User: A phenylalanine sits on a strand in the middle of a binding site on ferrous iron transport protein A from Flavobacterium.

The target is: MSEYNASILKKGQSAQITDINIDEIPLKLIEMGCLPGNDIELIQIAPMGDPLFFNVNDSKVAIRKKTASAIYINQESIK

The starting minibinder, 90 residues long, is: DEELRKELLEKFKKALSEILKKYGLKPPEKYEIKSSVFAVVIAEDGSKVYVFTAFNPETKDEVFGEFFAGQPLRVWLVQPGKEPIEYKIQ

Modelled complex:
Amino acid sequence: MSEYNASILKKGQSAQITDINIDEIPLKLIEMGCLPGNDIELIQIAPMGDPLFFNVNDSKVAIRKKTASAIYINQESIK
Amino acid sequence: DEELRKELLEKFKKALSEILKKYGLKPPEKYEIKSSVFAVVIAEDGSKVYVFTAFNPETKDEVFGEFFAGQPLRVWLVQPGKEPIEYKIQ
Repeated sequence: MSEYNASILKKGQSAQITDINIDEIPLKLIEMGCLPGNDIELIQIAPMGDPLFFNVNDSKVAIRKKTASAIYINQESIK
Repeated sequence: DEELRKELLEKFKKALSEILKKYGLKPPEKYEIKSSVFAVVIAEDGSKVYVFTAFNPETKDEVFGEFFAGQPLRVWLVQPGKEPIEYKIQ
């Protein structure tokens, strides 16, 4: 569901990816493992709130908050 | 690049000490220091950003540093309920 996406995670939280909006996700991010079934963890937030720093399937990536909103997550998997 | 990360970490630690003294905050020993390297996906050219944090679990004060290639190391003081303050490194 669109309201449950990576941009709503708090620092230190992780969740399982359920879907991605393929039109909004750079191919590089998909190649690094941003796919359904993999985990995503918010490691850090830049001081002005953007970009966000994630661990996605063992890869550390910096992405814009808008891009993170296109990565959908399982609400029940948030830990 | 481990040599670059170590050089940047030392610059960050120096800035951390200066910030803590300037704002009358707890000494560096109270902070948990971390460093990480992230791929900058929006650039799609293999660019990296080095991120440094120092976090005081008692006060929740944080000092945040970031380094993009071709840019100077930037450092901020981030405190609960306050706007971030950028510290200009000399």

How do they meet?

Reply: That residue, target F53, lies against binder F38, V49, V51 and F64. The binder's first strand pairs with target K60 and A62 through backbone hydrogen bonds, while its fourth covers target P47. All structures and binding outcomes here are computed, not measured.

User: How does changing the binder by E66Q+V78Q compare with the start?

Reply: It probably matches it, and the start remains the current lead. On the third strand, residue 66 only grazes the target, charged or not. On the fourth, Q78 rests on target P47 as valine does, suggesting room for a polar group.

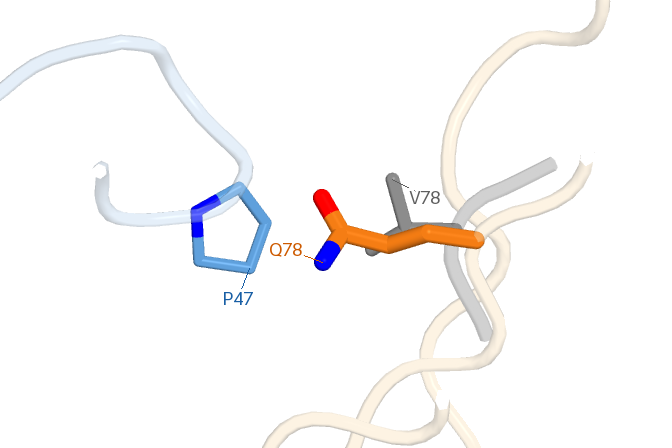
V78Q beside target P47, with the old side chain gray, the new one orange and target residues blue. Only one of the repeated predictions is pictured each time, with dashes for its possible hydrogen bonds; the text counts only contacts that most of the models share.

User: Is A39N+V78F likely to make the binder stickier?

Reply: No, likely less sticky, so it is dropped. N39 keeps the strand pairing, reaches target M32 and adds a hydrogen bond to the target K60 backbone. F78 still meets target P47. However, binder T53 and F64 lose packing, which may outweigh the gains.

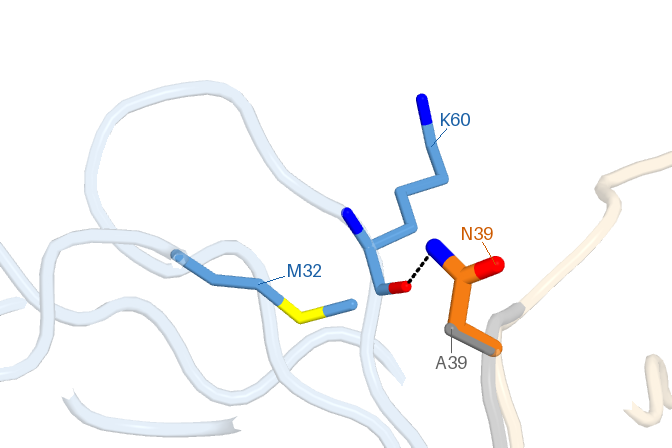
A39N with target M32 and K60.

User: Would you expect A39R+V78A to destabilise the complex?

Reply: Yes, it is likely destabilised, and the current lead stays. R39 keeps the backbone bonds but adds no contact, and A78 seems too short to hold target P47.

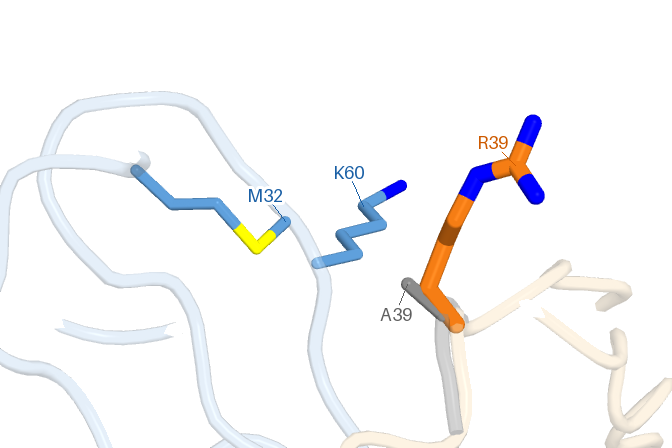
A39R with target M32 and K60.

User: Does F38L+P84G weaken predicted binding?

Reply: Yes, greatly, and it is discarded. In the current lead, F38 nestles among target I43, F53, K60 and V61, and loop residue P84 touches target P47 and M48. The variant has no reliable placement, so its contacts cannot explain the loss.

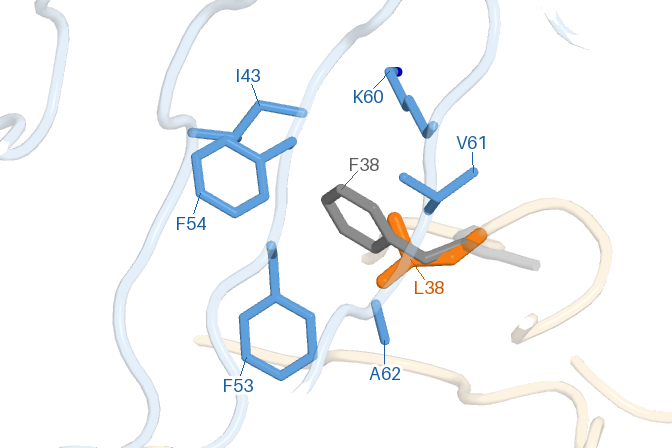
F38L with target I43, F53, F54, K60, V61 and A62.

User: How does F38W+V51L compare with the current lead?

Reply: It probably falls far short, so neither change stays. W38 adds target F54, and L51 on the second strand adds target Q44, while binder T53 loses Q44. Two larger side chains around target F53 may crowd it.

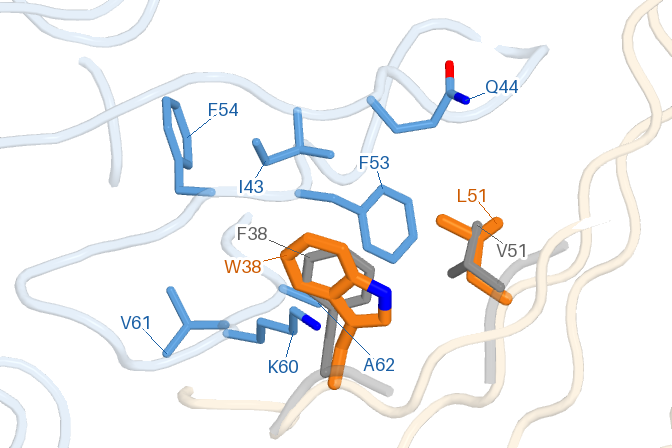
F38W+V51L with target I43, Q44, F53, F54, K60, V61 and A62.

User: Would T53H+E62T make it stickier?

Reply: No, likely far less sticky, and it is set aside. On the second strand, H53 trades packing against target Q44 for hydrogen bonds to target K11 and Q44. On the third, T62 loses glutamate's salt bridge to K11. The new bonds may be a poor substitute for paired charges.

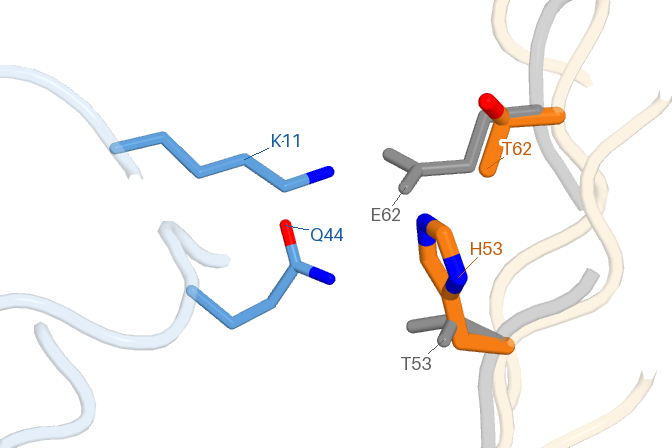
T53H+E62T with target K11 and Q44.

User: Would you expect I42G+F64W+P84I to destabilise the complex?

Reply: Yes, it is likely less stable, so the current lead holds. Loop residue 42 hardly meets the target either way, though glycine may loosen the loop. W64 adds target I45, but I84 loses target M48 and binder T53 loses target Q44.

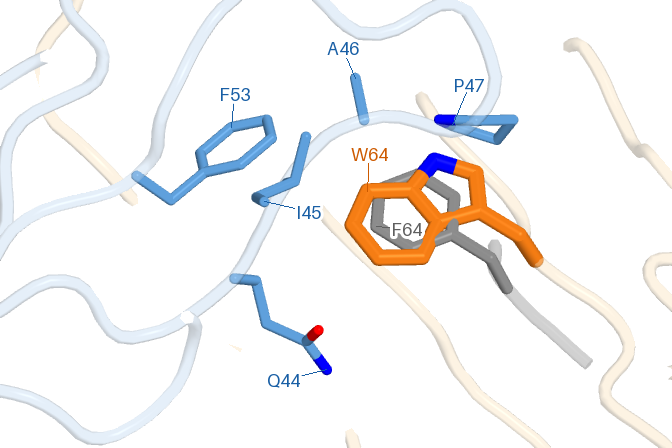
F64W with target Q44, I45, A46, P47 and F53.

User: Does A39L+V40D weaken predicted binding?

Reply: No, it strengthens it, and this becomes the current lead. L39 keeps the strand pairing and reaches K28 and M32 on a target helix, where methionine and lysine's hydrocarbon stem plausibly suit leucine. D40, like valine, only brushes target A62. Binder F68 gains target P51, while binder T53 and F64 lose some packing.

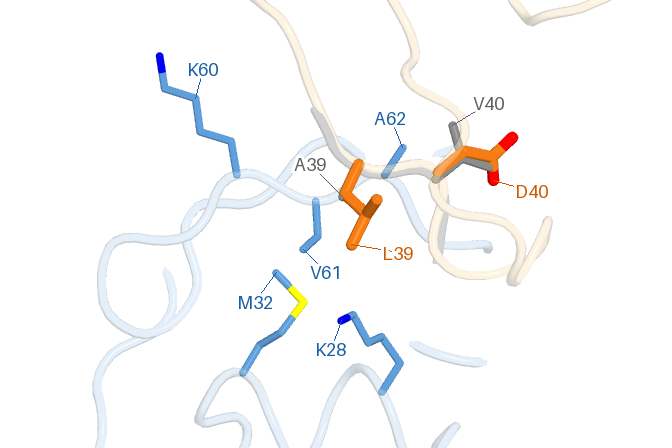
A39L+V40D with target K28, M32, K60, V61 and A62.

User: How does E62R+F64E fare against that?

Reply: It probably underperforms, and is dropped. R62 replaces the salt bridge with a positive charge near target K11, presumably a repulsion. E64 hydrogen-bonds to target Q44 but gives up the aromatic ring and its contact with target A46.

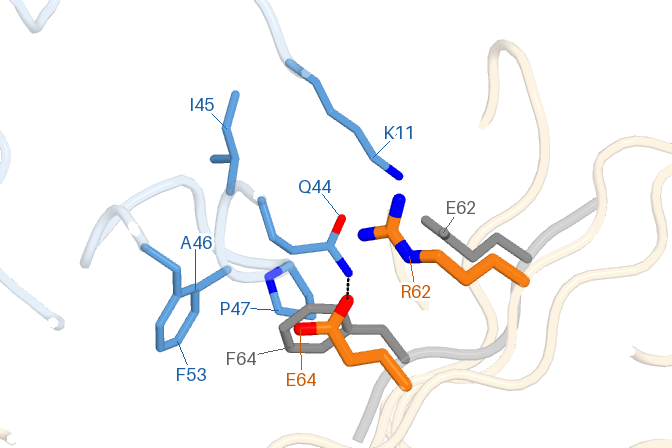
E62R+F64E with target K11, Q44, I45, A46, P47 and F53.

User: Is F38Q+L39F likely to make it stickier?

Reply: No, likely much less sticky, so the current lead stands. Polar Q38 makes no lasting contact in the largely nonpolar pocket. F39 leans on target K60, losing the helix contacts and strand pairing, and the binder shifts position.

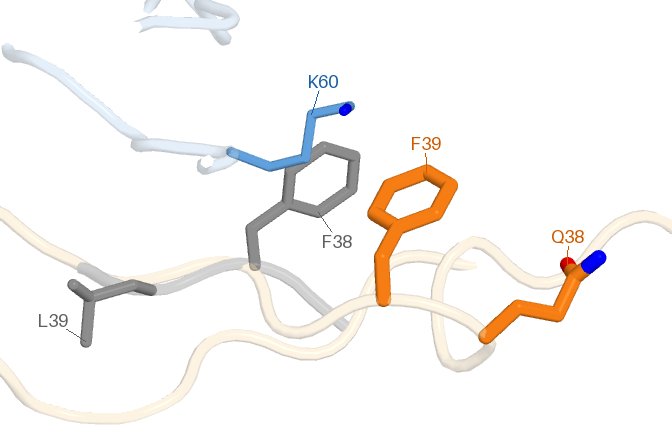
F38Q+L39F near target K60, with the old binder laid onto the new pose.

User: Would F38V+I42D destabilise the complex?

Reply: Yes, likely by a lot, and it is discarded. V38 touches target A62 but no longer reaches target I43, perhaps underfilling the pocket. In the current lead, I42 lies against target I63 and R64. D42 loses I63, though it hydrogen-bonds to target T67 and the R64 backbone.

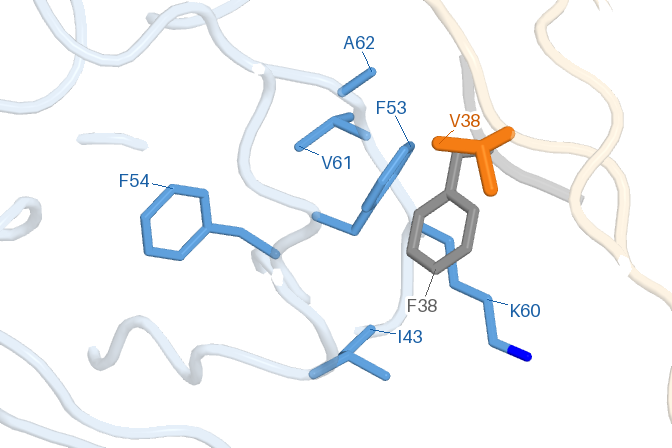
F38V with target I43, F53, F54, K60, V61 and A62.

User: Does I42Y+F64Y+E66D weaken predicted binding?

Reply: No, it strengthens it, giving a new current lead. Y42 keeps target I63 and R64, adds P26, and hydrogen-bonds to target T67 and the R64 backbone. Y64 keeps phenylalanine's contacts and D66 stays peripheral, while binder V41 loses target P26 and a backbone bond. Tyrosine's mix of packing and hydrogen bonding at 42 may help, but no change is isolated.

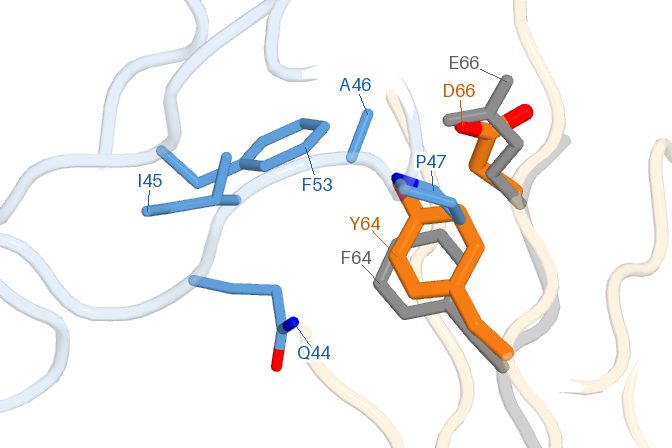
F64Y+E66D with target Q44, I45, A46, P47 and F53.

User: How does D40A+Y64F compare?

Reply: It probably outperforms the current lead, and replaces it. A40 still only skims target A62, while F64 regains target F53. Binder V41 recovers target P26 and its backbone bond to target A62. Y42 exchanges P26 and its hydrogen bonds for packing on target P51, so those bonds appear dispensable.

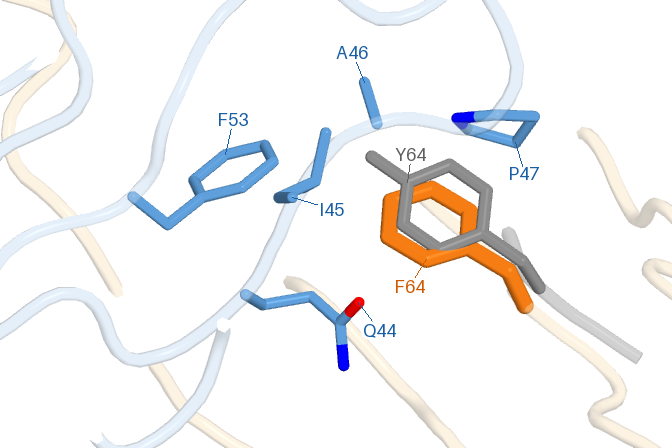
Y64F with target Q44, I45, A46, P47 and F53.

User: Would V37W+Y42D make it stickier?

Reply: No, likely less sticky, and it is not kept. On the first strand, W37 loses valine's faint touch on target K60. D42 gives up tyrosine's packing across target P51, A62, I63 and R64. The binder shifts, and L39 leaves the target helix.

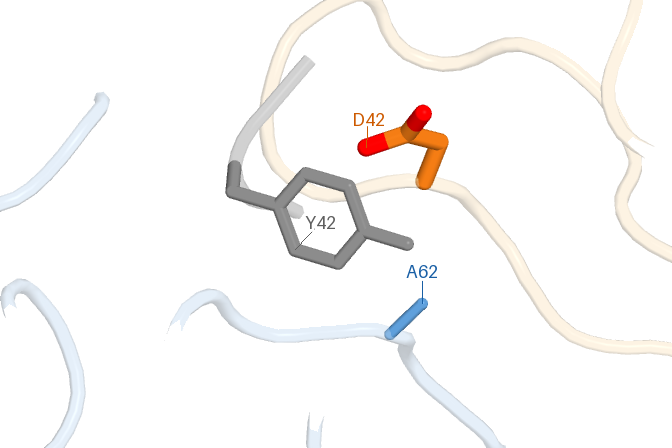
Y42D near target A62, with the old binder laid onto the new pose.

User: Would you expect Y42W+F64D+V78L to destabilise the complex?

Reply: Yes, likely severely, so the current lead stays. No trustworthy pose emerges from which to read contacts. Putting a charge where F64 covers target A46, P47 and F53 is one suspect, but the larger W42 or L78 could also contribute.

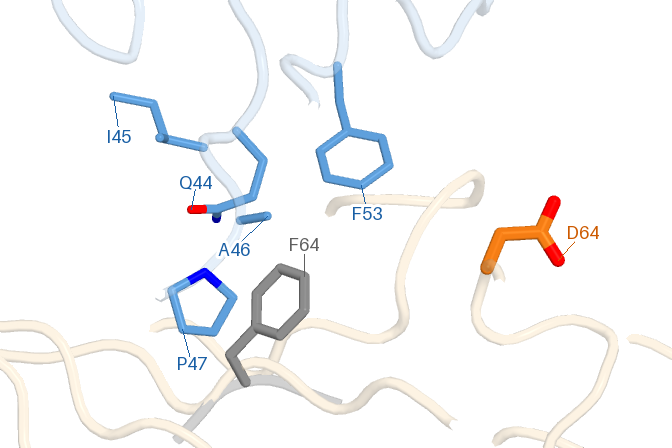
F64D with target Q44, I45, A46, P47 and F53, the variant laid onto the earlier design's pose.

User: Does V37F+E62Y+F64Y weaken predicted binding?

Reply: Yes, sharply, and it is dropped. F37 stays marginal and Y64 keeps the same neighbours. Y62 loses both the salt bridge to target K11 and a hydrogen bond to target Q44, while binder L39, T53 and P84 lose packing. Since Y64 also appears in an improved design, losing E62 seems the likelier cause.

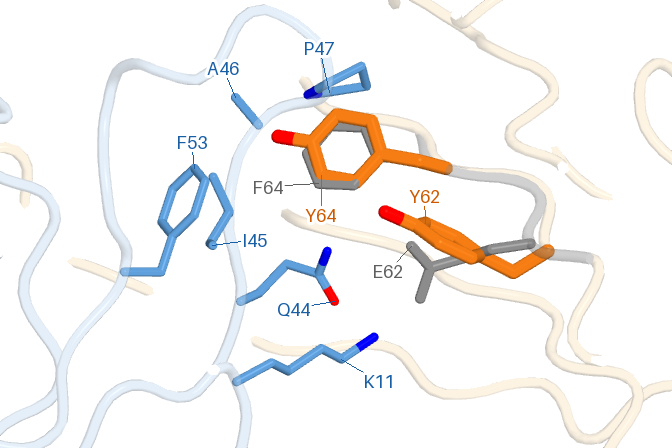
E62Y+F64Y with target K11, Q44, I45, A46, P47 and F53.

User: How does L39A+A40D+V78F measure up?

Reply: It probably does far worse, leaving the current lead in place. A39 keeps the strand pairing and target M32 but loses target K28. D40 makes only glancing contact, and F78 stays on target P47. Binder V41 loses its backbone bond and Y42 rearranges. These shifts don't clearly explain so large a drop.

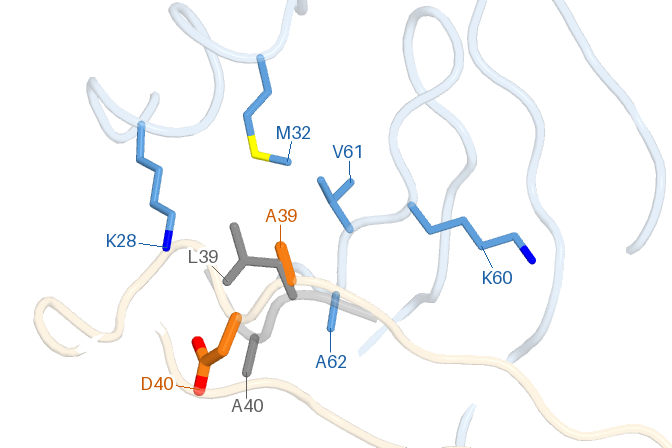
L39A+A40D with target K28, M32, K60, V61 and A62.

User: Is L39P+Y42D likely to make it stickier?

Reply: No, likely far less sticky, so it is set aside. Proline has no backbone NH to donate, which probably explains why residue 39 loses its strand pairing. D42 trades tyrosine's packing for a salt bridge to target R64, but the binder shifts and F38 loses most of its pocket.

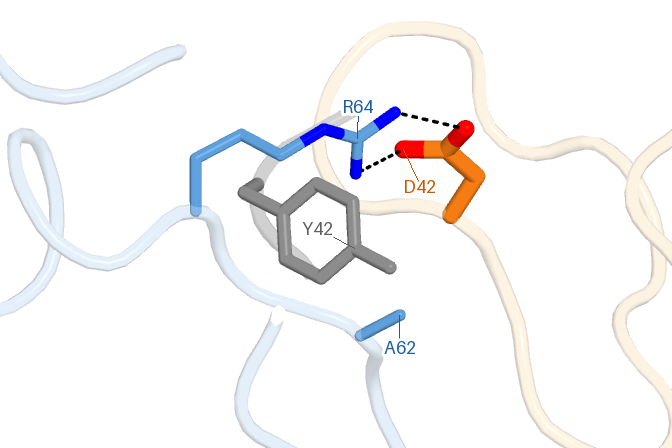
Y42D with target A62 and R64, the old binder laid onto the new pose.

User: Which design comes out best overall?

Reply: The one reached by D40A+Y64F, which differs from the start by A39L+V40A+I42Y+E66D. It is predicted to bind far better, with a confidently modelled interface.

Its sequence is: DEELRKELLEKFKKALSEILKKYGLKPPEKYEIKSSVFLAVYAEDGSKVYVFTAFNPETKDEVFGDFFAGQPLRVWLVQPGKEPIEYKIQ

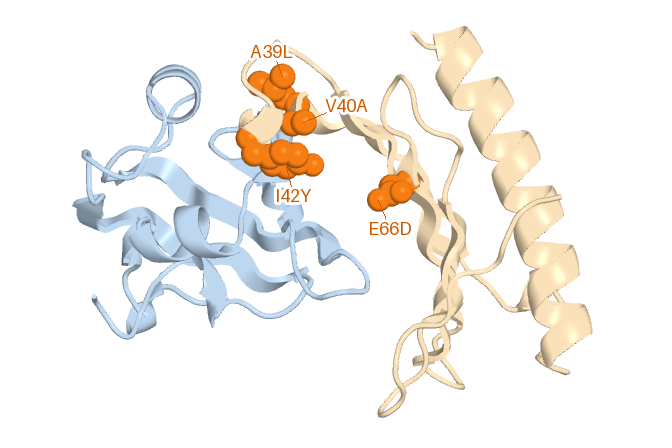
The whole final complex, with the target pale blue, the binder pale orange and side chains that differ from the start as orange spheres.

User: What does this target want from a binder?

Reply: The predictions favor a paired strand flanked by nonpolar packing, though the changes come in groups, so individual roles are inferred. Binder F38 fills the pocket of target I43, F53, K60 and V61. Binder L39 pairs with the target backbone and reaches target K28 and M32. Binder V41 extends the pairing, and Y42 spreads over target P51 and A62 to R64.

Nearby, the predictions favor valines at binder 49 and 51 and an uncharged aromatic ring at 64 around target F53, with binder W76, V78 and P84 covering target P47. Binder E62 supplies a negative partner for target K11. Positions 40 and 66 look more forgiving.

They disfavor replacing F38 with leucine, valine, glutamine or tryptophan, removing the charge at 62, and placing proline at 39, aspartate at 42 or an acid at 64. Extra contacts from bulkier side chains do not by themselves improve predicted binding.